A histidine sits among leucines, a valine and several charged side chains on one helix of the target, the NIF system FeS cluster assembly NifU C-terminal domain-containing protein from Dermabacter. Against this mixed surface lies a three-helix minibinder of 65 residues. All structures and binding effects described here are computed from a model of the interface, not measured.

Target sequence: MGVGSDGSPASVGPHALPDHSQRAVPSLGHATPAPTSVTGAERALRWSVQGASLPLGWEPIAEALPQLERIVAEPHGLWVWLRAGYSWRNDAEAVREGLALMIAEAAPHLAEFESQIGVDRRVEAVRLAATDVIDGDLAPYIASHGGKVHIVGVEWGDAGPVVSVEFAGACKGCELSEVTLHLRIEKALAERVPALAEVRDATPRTAPRLFQGLFRRPPVSSS

Starting binder: MKTATEIRAEEISKEMFAYIKEHGLDIYRTMVKVFGKNDVEDDDDNELLFKLAHQKFKALIKAKQ

In silico complex, binder last:
Amino acid sequence: MGVGSDGSPASVGPHALPDHSQRAVPSLGHATPAPTSVTGAERALRWSVQGASLPLGWEPIAEALPQLERIVAEPHGLWVWLRAGYSWRNDAEAVREGLALMIAEAAPHLAEFESQIGVDRRVEAVRLAATDVIDGDLAPYIASHGGKVHIVGVEWGDAGPVVSVEFAGACKGCELSEVTLHLRIEKALAERVPALAEVRDATPRTAPRLFQGLFRRPPVSSS
Amino acid sequence: MKTATEIRAEEISKEMFAYIKEHGLDIYRTMVKVFGKNDVEDDDDNELLFKLAHQKFKALIKAKQ
Repeated sequence: MGVGSDGSPASVGPHALPDHSQRAVPSLGHATPAPTSVTGAERALRWSVQGASLPLGWEPIAEALPQLERIVAEPHGLWVWLRAGYSWRNDAEAVREGLALMIAEAAPHLAEFESQIGVDRRVEAVRLAATDVIDGDLAPYIASHGGKVHIVGVEWGDAGPVVSVEFAGACKGCELSEVTLHLRIEKALAERVPALAEVRDATPRTAPRLFQGLFRRPPVSSS
Repeated sequence: MKTATEIRAEEISKEMFAYIKEHGLDIYRTMVKVFGKNDVEDDDDNELLFKLAHQKFKALIKAKQ
């Protein structure tokens, strides 16, 4: 019954390995529906993922989940699409259980999977996340400000992904409202995609208005 | 007597001016970067903060030209 290397080694502490392994394993949280702008949205759900980060753009093949057409990972979420003939009403519990097993089995190998993911898959995953942020999570907020937001493009820059958006709607020219929407979008997307470099404004804007108040007569000369 | 919001707005306006000096004159981008860096939350109190900081920034720019 004696404890061999209790507390002396680097992995000291009673039961550290089994307990830490369980706590390091990603686990599933809540599911949310996809907004209609996501292709196949009627068949799609996104589960939140807790505990560890999944590789952005990872598309695992889950042979134990024949109900699923496609899986797309975000660091803190899993997108899933059902094949025809299945329904979330009938199949959500089995899918959730299978996904939990899949990510538990994958957890020791996530770095290897990440190294295999090309830039096109990562860009697609960022576009999906941005679509869900703008048209899903923040849609009521954006609409309440009389605004519309369109994703113009997603690219992988030197510092990480850049999402370009265009603002439209009733608040055109309302600098504070558009800045507030921009920041809210950037914050929400950065929470899903920690590697996000920026959300970039691609809105056509009138440059002369930016300078009108700045080029009036000079102020006091003693500056 | 300055309020806490006025003090914060003055600080933000100086950061916006420094950002313009380094990155060029783009008021929209400057507001996004500086307010984002300062983690300003979207609520009614922060709308006043945005307005005050923007006014103080414009005054700083005008005074320095």

The histidine is H182, and like every residue numbered above 65 it belongs to the target. All lower numbers used here are the binder's. Each variant is made from, and compared with, the working design, the best one so far.

The first variant, R29Q/I61A, alters an arginine in helix 2 that forms a salt bridge with E198 and an isoleucine in helix 3 that rests on L214. In the model it behaves as a compromised binder, and no reliable pose emerges. Either the lost charge or the smaller nonpolar surface could be responsible. The starting sequence remains the working design.

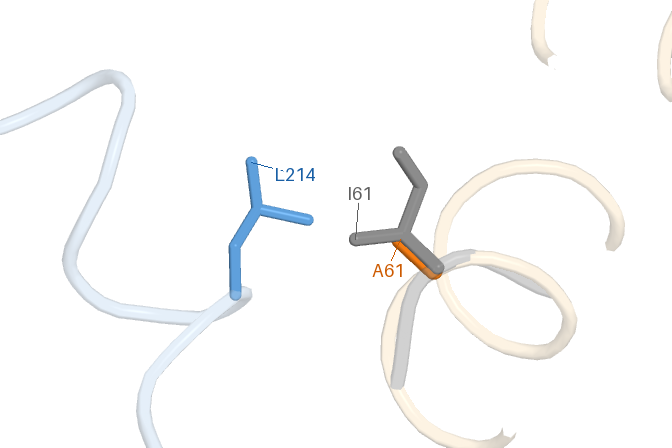
I61A near target L214, laid onto the earlier pose, with the old side chain gray, the new one orange and the target residue blue. Here and below, any dashes link polar atoms that lie close in one sampled model; the text goes by what most predictions agree on, which may be fewer bonds.

Y28G removes a helix 2 tyrosine that hydrogen-bonds to H182 and the backbone of E178 while also touching V179, D201 and R205. Put simply, the mutation is predicted to make the binder stick less tightly. Its placement becomes uncertain, probably because glycine supplies none of the surface on which this pose rests.

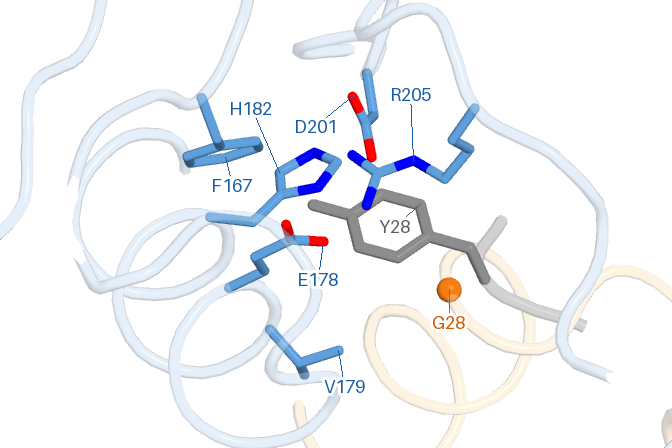
Y28G among target E178, V179, H182, D201 and R205.

Y28E exchanges the same ring, lodged against V179 and H182, for a carboxylate. Predicted binding is diminished, again without a dependable pose. Glutamate cannot match the ring's packing, and its charge may be unwelcome near E178 and D201.

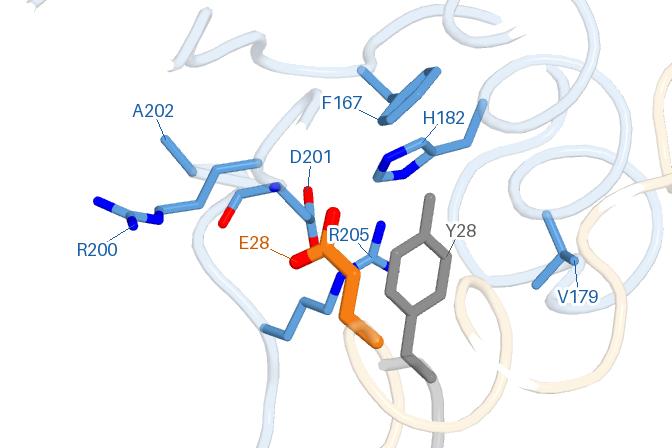
Y28E laid onto the earlier pose, near target V179, H182, D201 and R205.

L25F/A63V enlarges a loop leucine that contacts F211 and F215, along with a helix 3 alanine that has no lasting target contact. The variant is modelled as a weaker binder with no well-defined position. The ring may crowd the target's phenylalanines, or the β-branched valine may strain its helix; the pair cannot separate these effects.

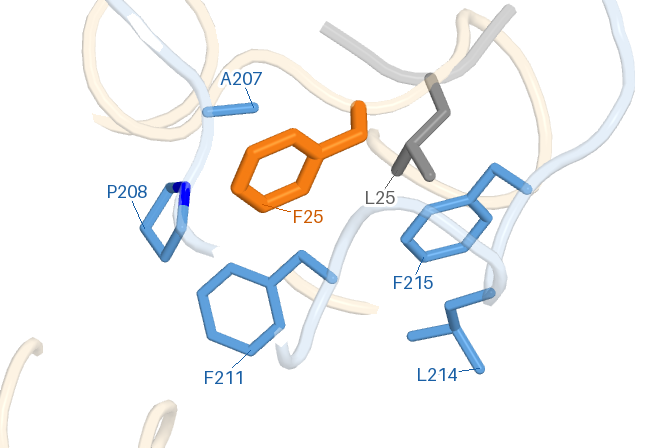
L25F beside target P208, F211, L214 and F215.

V32Y/G36S changes helix 2 where valine meets V179 and H182 and glycine grazes L183. The binder is expected to hold less tightly, and the model cannot place it with confidence. Tyrosine may be too large for the valine's niche, although serine could share the blame.

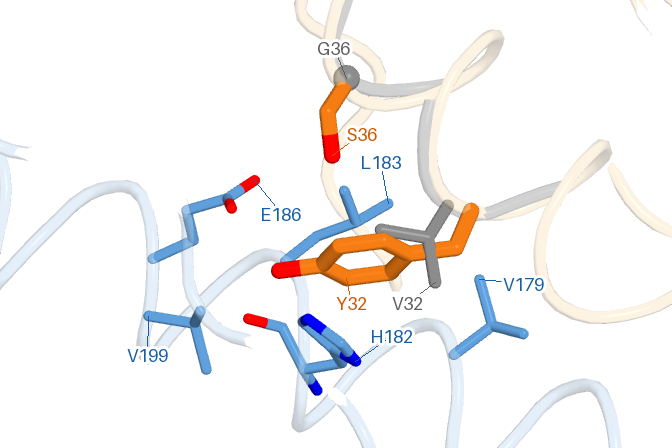
V32Y/G36S laid onto the earlier pose, facing target V179, H182, L183 and E186.

G36K puts a long, cationic side chain on that same glycine at the edge of L183. Predicted binding is greatly enhanced. The lysine lies along L183 and E186 and forms a salt bridge with the latter, so its hydrocarbon stem and charged tip both appear to find suitable partners. The pose also shifts: I20 reaches P208, D26 meets R205 and I27 meets E175, while L25 leaves F211 and Y28 gives up its hydrogen bond to the E178 backbone. This variant becomes the working design.

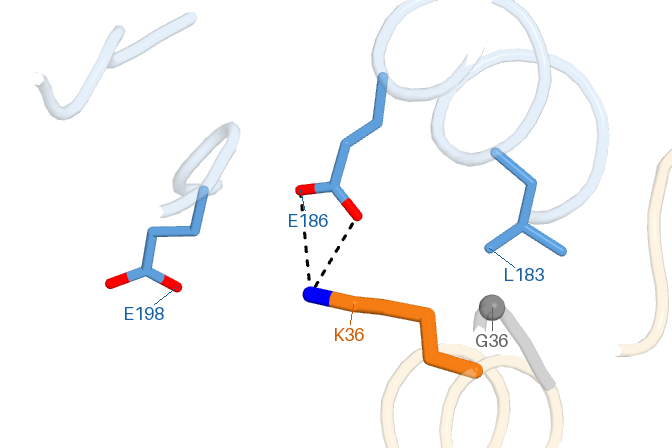
G36K with target L183, E186 and E198.

M31I replaces a helix 2 methionine that leans on V179. The variant behaves computationally as a poorer binder. Isoleucine still touches V179, so the contacts do not explain the loss; branching close to the backbone may fit less comfortably than a flexible chain.

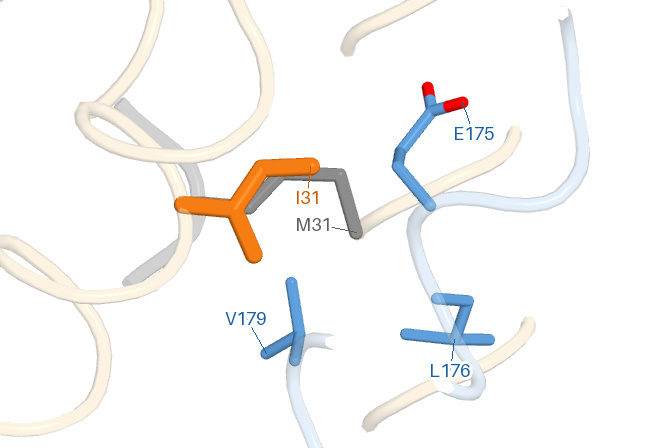
M31I next to target E175, L176 and V179.

F50M trades a helix 3 phenylalanine, in contact with L176, T180 and L183, for methionine. In short, the binder is predicted to stick more tightly. Methionine keeps L176 and T180 but no longer reaches L183, which suggests that an adaptable fit counts for more here than bulk. F50M joins G36K in the working design.

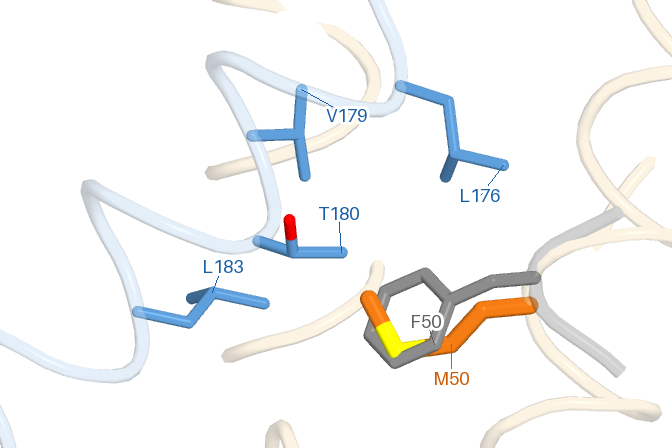
F50M against target L176, V179, T180 and L183.

G24A adds a methyl group in the loop before helix 2, where glycine only brushes A207. Computed binding is sharply diminished, and no trustworthy pose remains. With so little contact at stake, the likely cause lies within the binder: turns often need backbone angles that glycine adopts easily and alanine does not.

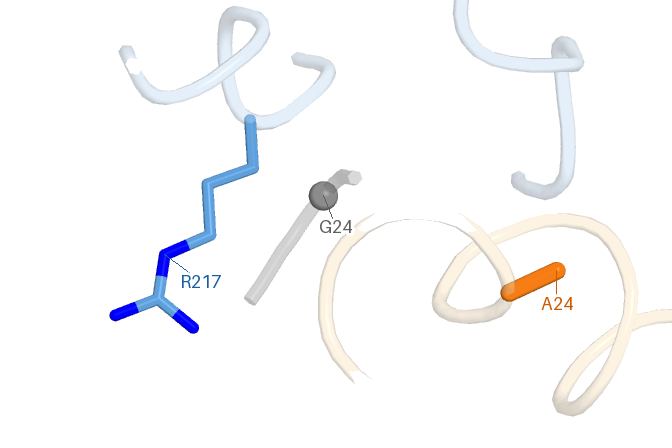
G24A laid onto the earlier pose, with target R217.

Y28P/D42A replaces two well-connected residues. In the current pose the tyrosine hydrogen-bonds to H182 and touches F167, E178, V179, D201 and R205. The loop aspartate hydrogen-bonds to Y141, touches T180 and holds R184 through both a salt bridge and a backbone hydrogen bond. The variant behaves in the model as an improved binder, and both mutations are carried forward.

P28 sits against E175 and R205, while A42 contacts T180 and L183 and retains the backbone bond to R184. Elsewhere D26 gains a salt bridge with R205, R29 settles against D201 and K58 reaches E175. Proline is often well tolerated near the start of a helix and may let its neighbours approach more closely in the shifted pose, whereas glycine and glutamate were tried in the original one. Neither mutation can be credited alone.

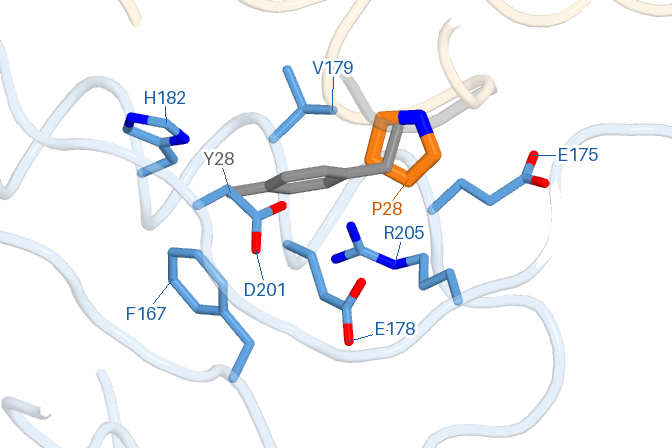
Y28P amid target E175, V179, H182, D201 and R205.

F35L trims a helix 2 phenylalanine that spans V179 and L183. The binder is expected to stick about as before. Leucine keeps only L183, apparently enough at this position, and the working design retains phenylalanine.

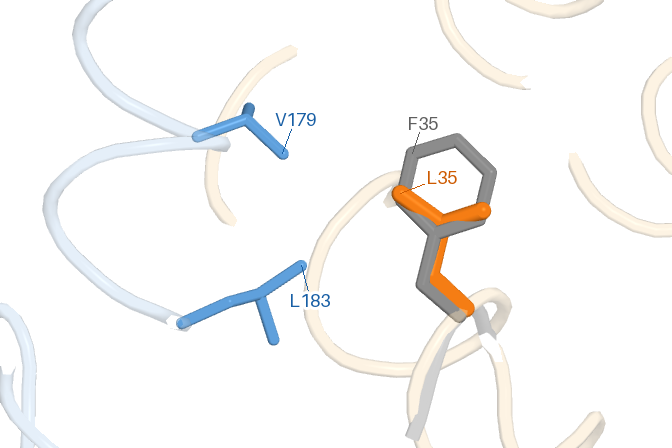
F35L over target V179 and L183.

L25A shortens the loop leucine, which now merely skims A207 and P208. Predicted binding is essentially preserved. Alanine makes no persistent contact, consistent with a position that has become peripheral since the pose moved. The mutation is not adopted.

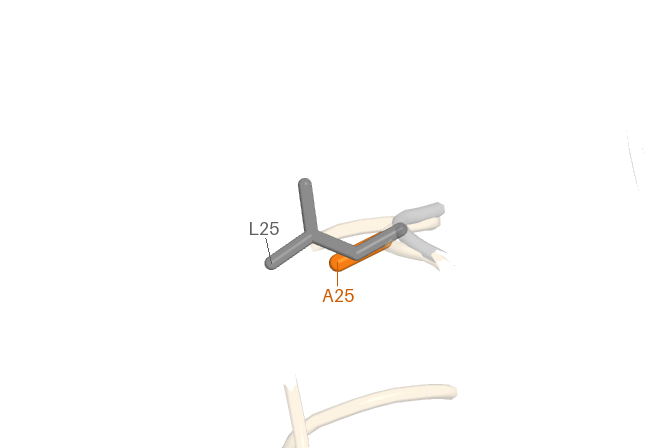
L25A, with no target residue close enough to be drawn.

R29N/K36R alters two cations of helix 2. R29 forms a salt bridge with D201 and hydrogen-bonds to the backbones of D201 and T203, despite the like charge of R205 nearby; K36 lies on L183 and pairs with E186. The variant is modelled as a compromised binder. R36 bridges to both E186 and E198 but lacks the L183 contact, and N29 finds no steady partner. D26 loses R205 and I20 loses F211, although L25 picks up F211 and K64 reaches F215. Loss of the network around R29 is a plausible cause, but neither mutation is tested alone.

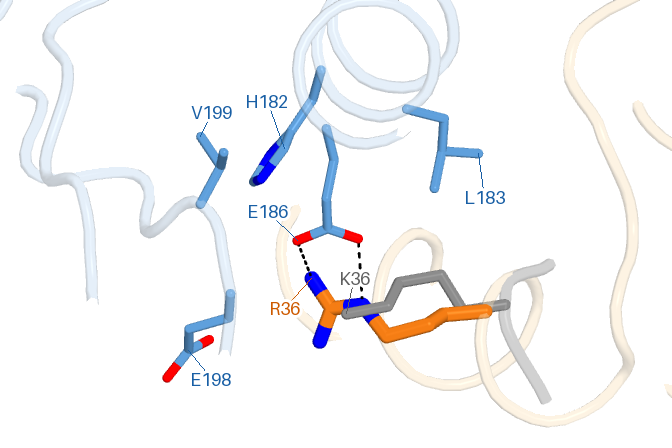
K36R near target L183, E186 and E198.

M31F/I61W places aromatic rings where methionine touches V179 and isoleucine now touches L210. Put simply, the pair is predicted to loosen the binder's hold. Each ring keeps its predecessor's partner, while K58 no longer rests against E175. The added bulk wins no new partner and may hold the surfaces slightly apart.

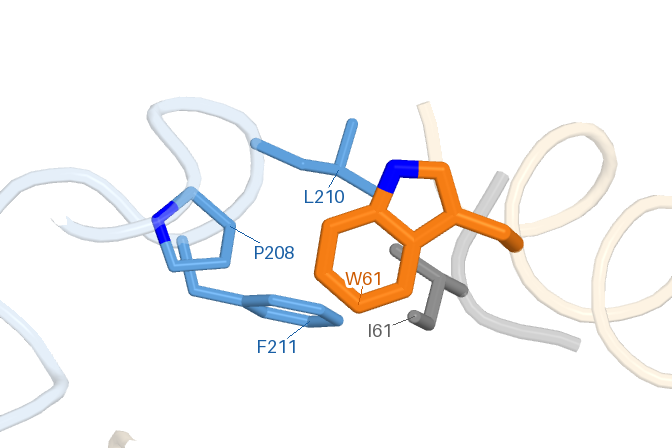
I61W beside target P208, L210 and F211.

E41Q neutralizes a loop glutamate that lies against K187 in a salt bridge. Computed binding is roughly preserved, even though glutamine scarcely reaches K187. An ion pair open to water often yields little net energy, which may be the case here. The working design keeps E41.

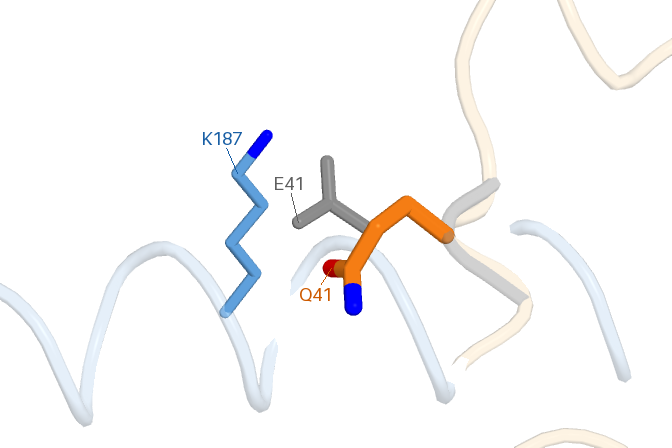
E41Q opposite target K187.

I61A, this time alone, cuts back the isoleucine resting on L210. The variant behaves in the model as a binder about equivalent to the working design, which stays unchanged. Alanine contacts L210 and F211, and F17 also reaches F211, so closer packing may offset the lost bulk. This casts suspicion on R29Q in the first variant, though the pose has changed since then.

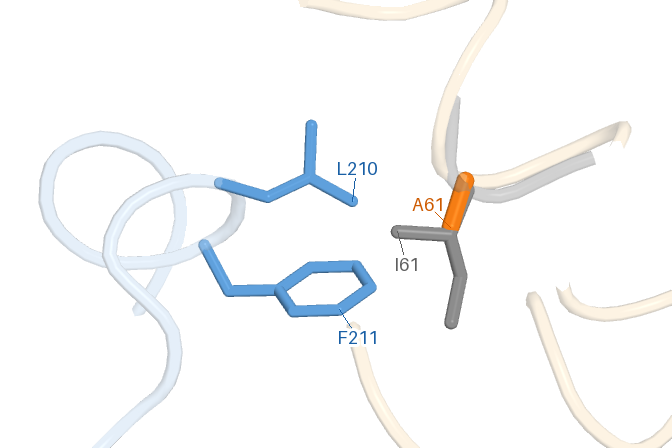
I61A with target L210 and F211.

The best design overall carries Y28P/G36K/D42A/F50M. It is predicted to bind far better than the start, through a confidently modelled interface.

Final binder: MKTATEIRAEEISKEMFAYIKEHGLDIPRTMVKVFKKNDVEADDDNELLMKLAHQKFKALIKAKQ

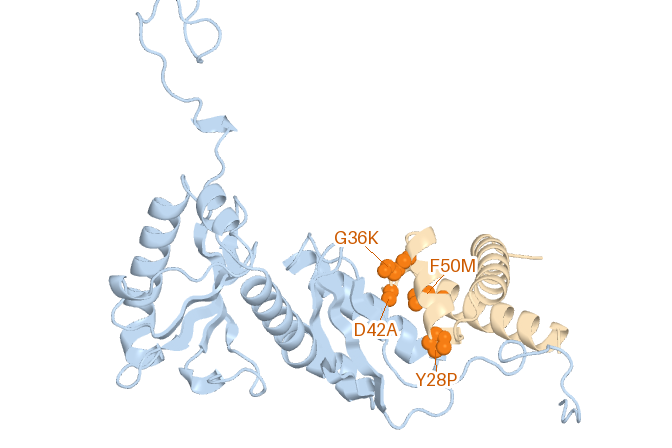
The whole final complex, with the target pale blue, the binder pale orange and the side chains that differ from the start as orange spheres.

The predictions favor a binder that covers the target's nonpolar strip of L176, V179 and L183 with well-fitted side chains: flexible methionines at 31 and 50, a compact valine at 32 beside H182, and phenylalanine or leucine at 35. Around this strip they favor complementary charge, above all a lysine at 36 that can lie along L183 and reach E186. R29 with D201, D26 with R205, K33 with E198 and K58 with E175 complete the modelled rim, though their separate contributions are untested. With K36 and M50 in place, proline at 28 and alanine at 42 are preferred as a pair, while the side chains at 25 and 61 and the charge at 41 appear individually dispensable.

The same predictions argue for keeping glycine at 24 and against isoleucine at 31 or, in the original pose, glycine or glutamate at 28. More tentatively, because these mutations came in pairs, they discourage giving up the arginine at 29 or adding aromatic bulk at 25, 31, 32 or 61.